# Side-chain recognition between a minibinder and a thioredoxin family protein

The target was a thioredoxin family protein from Gemmatimonadota.

Target sequence: MLDWGNMRDRFESGLTFQEMLSTVRKNEELWTAVYDRATVPDSLVEAVESLGGPWHLLALSEDWCGDAVNLLPVLERLAERAGNLDLRILSRDDNPDLMDAYLTGGTSRSIPVVILLDGDFEEQDWWGPRPSPLQHWVRGEGLSLESPERYRHIRRYYARDKGRTFLTEIVDMIAGAYDGQAVTSR

Starting minibinder sequence: MSVREELISLNKEFLKYFKEGDLENAAEVDQKIALFVSDNGISEGIDDADEGLFIFVMNYYLDGGKVDESVKEYVISKVEEYVKFLES

All structures and effects were computed rather than measured, with outcomes judged by comparing predicted interfaces.

## Helix 3 and the surface around target L30 and R155

The first mutant, L62D in binder helix 3, was a poorer predicted binder than the starting design, which served as the reference. Binder L62 had rested against target L30 and R155, whereas the mutant could not be placed reliably on the target. Although aspartate can pair with arginine, the site probably needed a nonpolar side chain to cover the target's leucine and the aliphatic stem of its arginine.

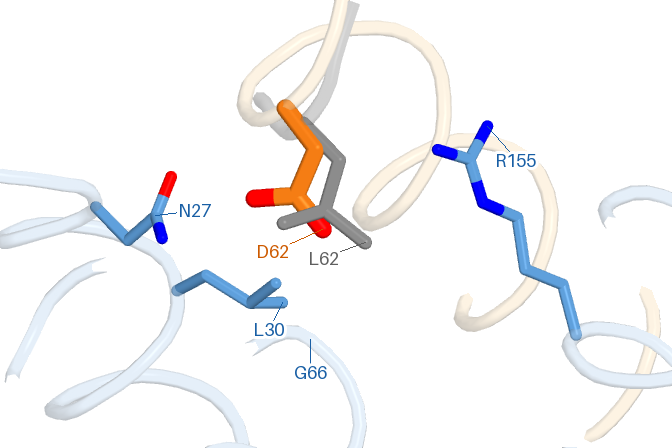
L62D is overlaid on the reference pose, with the old side chain in gray, the new one in orange, and target N27, L30, G66 and R155 in blue. Dashes in these pictures mark polar contacts in a single prediction; the description keeps to bonds found in a majority of the models.

With D50R+I55K+L62M, all in helix 3, the modelled interaction got weaker. In the reference, binder D50 formed a salt bridge with target K162, and binder I55 lay against target R156 and A159. No dependable arrangement emerged for the mutant. Adding positive charges opposite this basic surface plausibly caused repulsion, although their effect could not be separated from that of the methionine.

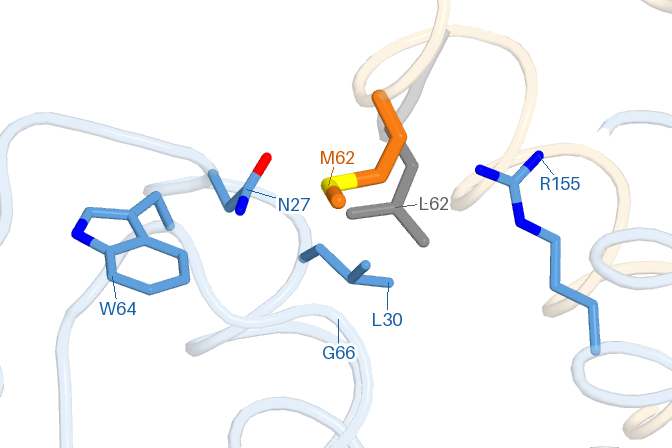
L62M is superimposed on the reference pose near target L30, W64, G66 and R155.

D50Q+L53E+D63Y, in the same helix, was expected to be a weaker binder. It removed the carboxylates that paired binder D50 with target K162 and binder D63 with target R155, and it put a charge at binder position 53, where leucine had only grazed target R37. The mutant's placement was uncertain. Losing the salt bridges was a reasonable explanation, but no single substitution could be blamed.

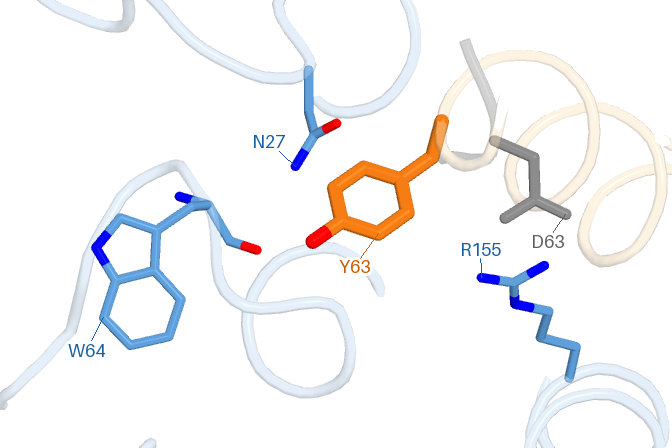
D63Y is shown on the reference pose with target N27, W64 and R155.

M58N, also in helix 3, made the modelled interaction stronger. The methionine had spread across target L30, N70, R155, Y158 and A159. Asparagine kept the contacts with L30 and R155 and formed a hydrogen bond to N70, while binder V57 came against target L30 and binder L62 reached target G66. The short amide apparently gave a polar target residue a partner and let the neighboring side chains settle closer. This mutant became the reference.

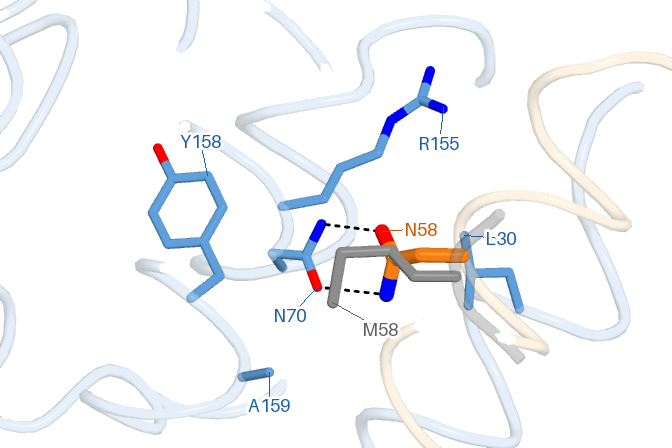
M58N is shown among target L30, N70, R155, Y158 and A159.

The helix 3 combination F54I+N58Q+Y61F was a far poorer predicted binder. Binder F54 had touched target V34, R37, N70 and A159, and binder Y61 had leaned on target E29 and L30. The mutant, which had no well-defined position on the target, traded a ring for a branched chain, lengthened the amide at position 58 and removed a hydroxyl. Any of these could have spoiled the fit.

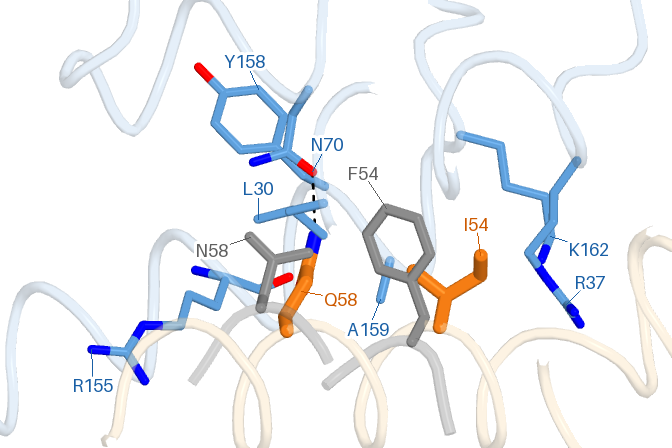
F54I and N58Q appear with target L30, R37, N70, R155 and A159.

For N58Q+Y61F+L62F, the modelled interaction got much weaker. Binder N58, Y61 and L62 had all converged on target L30, and the complex could not be modelled with confidence once they were replaced. Enlarging positions 58 and 62 may have crowded this patch, though the loss of the tyrosine hydroxyl could also have mattered.

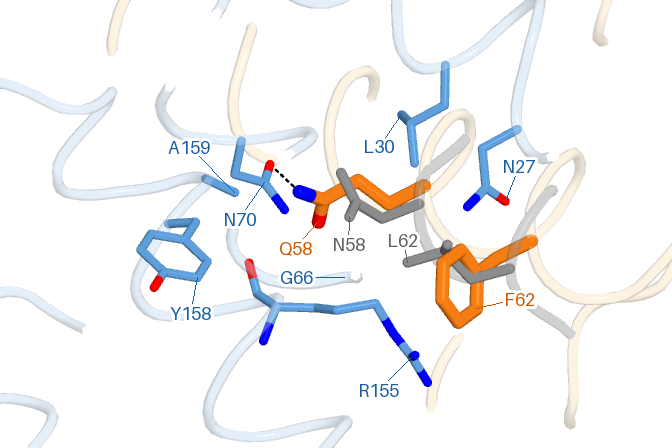
N58Q and L62F are drawn beside target L30, G66, N70 and R155.

## Helices 3 and 4 opposite target R156, A159 and R160

I55L+S70Q+Y74R, spanning helices 3 and 4, was expected to be a much weaker binder. Binder I55 and Y74 had both lain against target R156, while binder S70 had brushed target R152. The mutant gave no trustworthy complex to inspect. An arginine at position 74 would have faced the target's own arginines, making repulsion one possible cause.

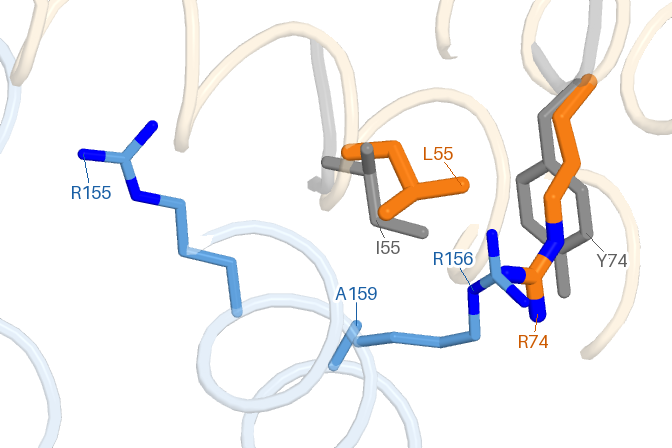
I55L and Y74R are overlaid on the reference pose beside target R155, R156 and A159.

F54L, in helix 3, gave a far better predicted binder. Leucine retained the phenylalanine's contacts with target R37 and A159 but no longer reached V34 or N70, and binder D68, in a loop, gained contact with target R152. The shorter reach did not itself explain so large a gain. Possibly the rigid ring had been too bulky, and leucine supplied nonpolar surface with less strain. The reference now carried M58N+F54L.

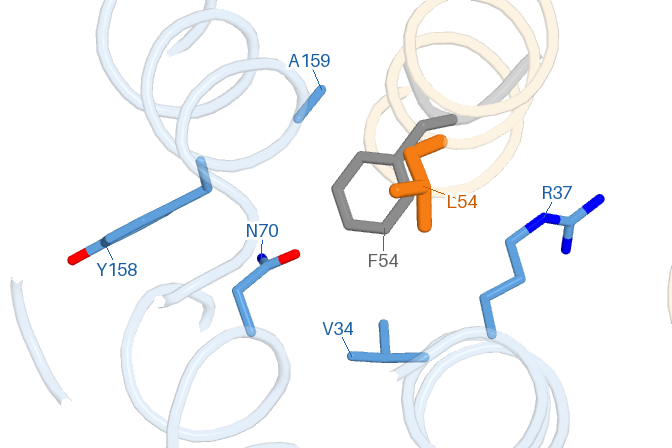
F54L is shown with target V34, R37, N70, Y158 and A159.

Y74Q, in helix 4, made the modelled interaction much weaker. The tyrosine had rested on target R156 and hydrogen-bonded to target R160, and with glutamine the binder found no reliable seat. Glutamine can form hydrogen bonds but lacks a broad aromatic face to lay against an arginine, which suggested that the ring was the important feature.

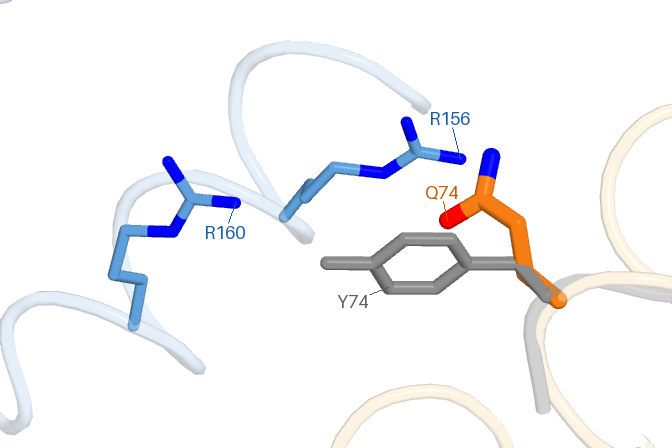
Y74Q is superimposed on the reference pose near target R156 and R160.

The helix 3 mutant E51Q was a poorer predicted binder. Glutamine still touched target A159 and R160 but could not reproduce the glutamate's salt bridge to R160. Binder S70 and V71 also lost their contacts with target R152, as did binder Y74 with target R156, while binder D50 gained a salt bridge to target K162. Because glutamate and glutamine are so similar in shape, the result pointed to the charge, which may also have helped hold helix 4 against the target.

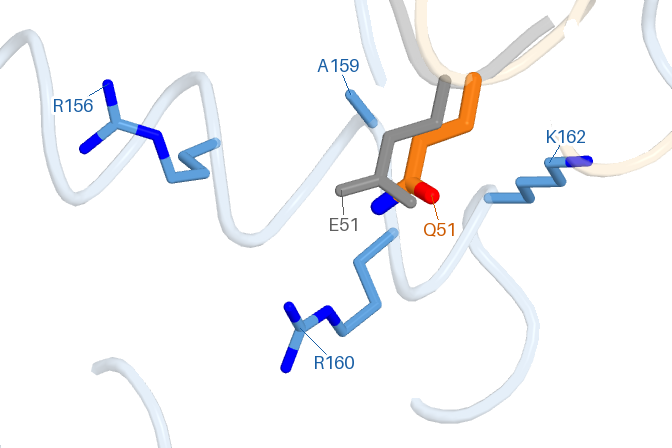
E51Q appears beside target R156, A159, R160 and K162.

## The middle of helix 3, facing target N70 and R37

N58Q on its own was expected to be a far weaker binder. Glutamine preserved the hydrogen bond to target N70 and the contact with R155, but it lost target L30, and binder L62 parted from target G66. Binder A34 and D50 gained contacts with target R37 and K162, respectively, without compensating. The hydrogen bond alone was evidently insufficient, and the extra methylene probably disturbed the close seating of the helix.

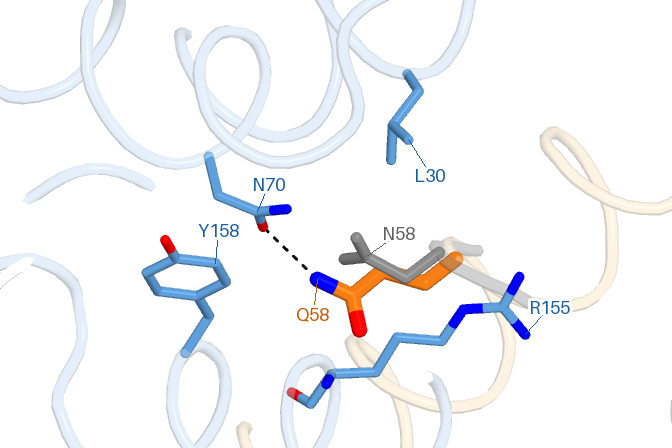
N58Q is drawn with target L30, N70, R155 and Y158.

With L53D, the modelled interaction got much weaker. Binder L53 had made only glancing contact with target R37, yet the mutant could not be positioned with any certainty. The contacts did not account for this. Aspartate is a poor helix former, and it may have unsettled helix 3 or its packing within the binder.

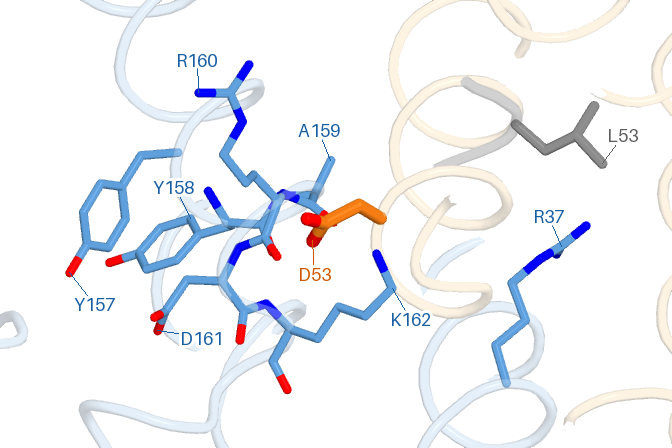
L53D is overlaid on the reference pose with target R37 and the stretch from Y157 to K162.

L54I produced a poorer predicted binder. Isoleucine met target R37 and A159 just as leucine had, so the contacts offered no explanation. Its branch lies nearer the backbone, which may have suited the helix or the available space less well. Together with the phenylalanine comparison, this suggested that shape mattered here as well as hydrophobicity.

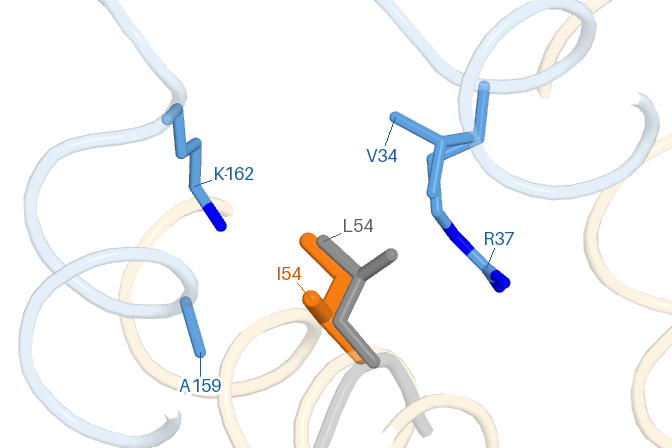
L54I is shown among target V34, R37, A159 and K162.

A34E+L54K+Y74L, in helices 2, 3 and 4, was expected to be a much weaker binder. Binder A34 had been at the fringe of target R37, binder L54 had sat against target R37 and A159, and binder Y74 had engaged target R156 and R160. The mutant's orientation was unresolved. A lysine beside the target's R37 and the loss of the aromatic ring were both plausible liabilities, but neither was isolated.

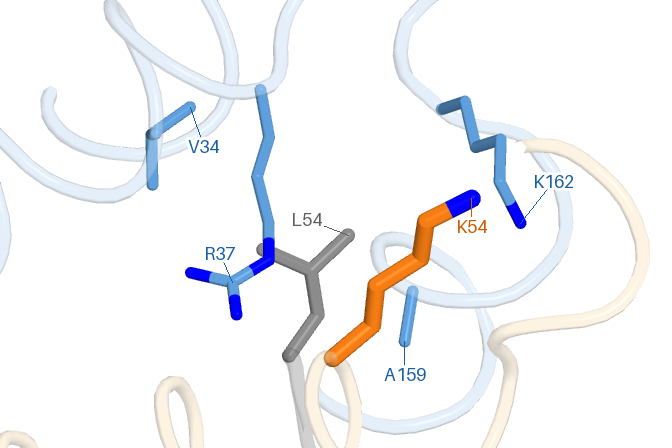
L54K is placed on the reference pose near target V34, R37, A159 and K162.

## Helix 2 and the flanks of the interface

S38R, in helix 2, was expected to be a stronger binder. The serine had made no consistent contact, whereas arginine reached target D36 and formed a salt bridge with it. Binder A34 also settled against target R37. The long, positive side chain appeared to extend the interface to an acidic residue on an otherwise largely basic surface. S38R joined M58N+F54L in the reference.

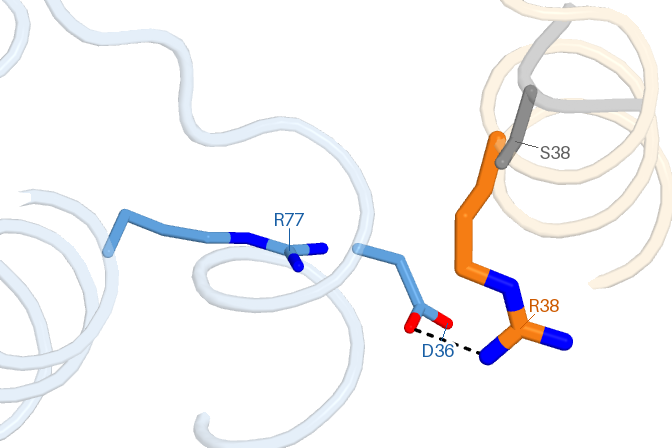
S38R appears with target D36 and R77.

The modelled interaction got weaker with L53K in helix 3. Like leucine, lysine only skimmed target R37. Elsewhere, binder Q31 gained a hydrogen bond to target D36 and binder D47 a salt bridge to target K162, but binder S70 lost its hydrogen bond to target R152, and binder R38 approached the like-charged target R77. Since both aspartate and lysine had fared worse at position 53, a preference for a nonpolar residue seemed likelier than simple repulsion.

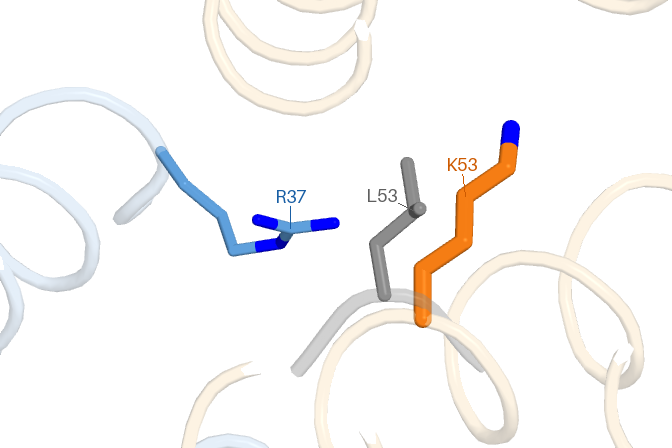
L53K is drawn beside target R37.

S43T+I55Y+Y74F, affecting a loop and helices 3 and 4, was a better predicted binder. Position 43 had no lasting target contact before or after. At position 55, tyrosine lay against target R155 and R156, where isoleucine had met R156 and A159. Binder F74 stayed on target R156 without the former hydrogen bond to R160, and binder E51 gained a salt bridge to target R156. Binder S70 lost its hydrogen bond to target R152, and binder R38 neared target R77. Aromatic rings against arginines offered a plausible reason for the gain, although no substitution could be credited alone. All three passed into the reference.

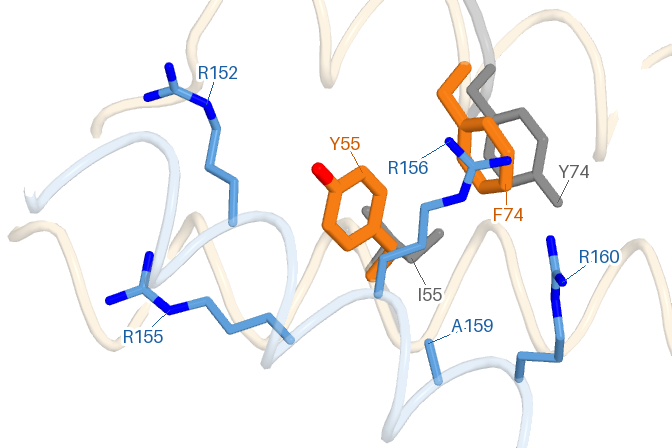
I55Y and Y74F are shown with target R152, R155, R156, A159 and R160.

L35H+L53D+Y61N, in helices 2 and 3, made the modelled interaction weaker. Binder L35 had rested on target D36, but histidine only brushed T32 and D36. At position 53, aspartate kept the leucine's contact with target R37 and added a salt bridge to it. At position 61, asparagine touched target N27 and L30 in place of E29 and L30. Binder R38 and L54 also gained packing against target D36 and V34, respectively. The new salt bridge apparently did not repay the loss of nonpolar side chains, though the individual costs were unknown.

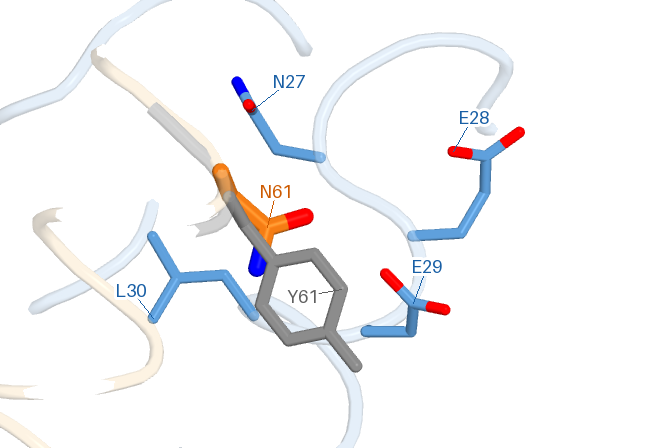
Y61N appears beside target N27, E28, E29 and L30.

## The interface as a whole

The best design carried S38R+S43T+F54L+I55Y+M58N+Y74F. It was a far better predicted binder than the starting design, and its interface was modelled with confidence.

Final minibinder sequence: MSVREELISLNKEFLKYFKEGDLENAAEVDQKIALFVRDNGITEGIDDADEGLLYFVNNYYLDGGKVDESVKEFVISKVEEYVKFLES

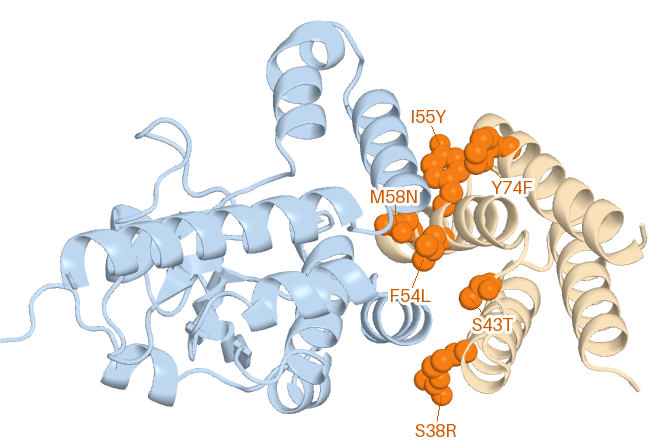
The whole final complex is shown with the target in pale blue, the binder in pale orange, and the side chains that differ from the start as orange spheres.

The predictions favored an interface carried by binder helix 3, with closely fitting side chains at its center. Position 58 did best with asparagine, which hydrogen-bonded to target N70, rather than the longer methionine or glutamine. Position 54 preferred leucine to phenylalanine or isoleucine against target R37 and A159. Leucine was also favored at position 53 and at position 62, which joined binder Y61 in covering target L30.

Around this center, the predictions favored acidic and aromatic partners for the target's arginines: glutamate at binder position 51 for target R160 and R156, and a ring at position 74 against R156, whose hydroxyl appeared dispensable. Binder Y55 and D63, both facing target R155, fitted this pattern but were tested only in combinations. Added positive charge helped at binder position 38, where arginine could reach target D36.

The predictions disfavored a charge of either sign at binder position 53, aspartate at 62, and glutamine at 51, 58 or 74. On the less direct evidence of combined substitutions, they also argued against lysine or arginine opposite the target's basic surface, at binder positions 50, 54, 55 and 74.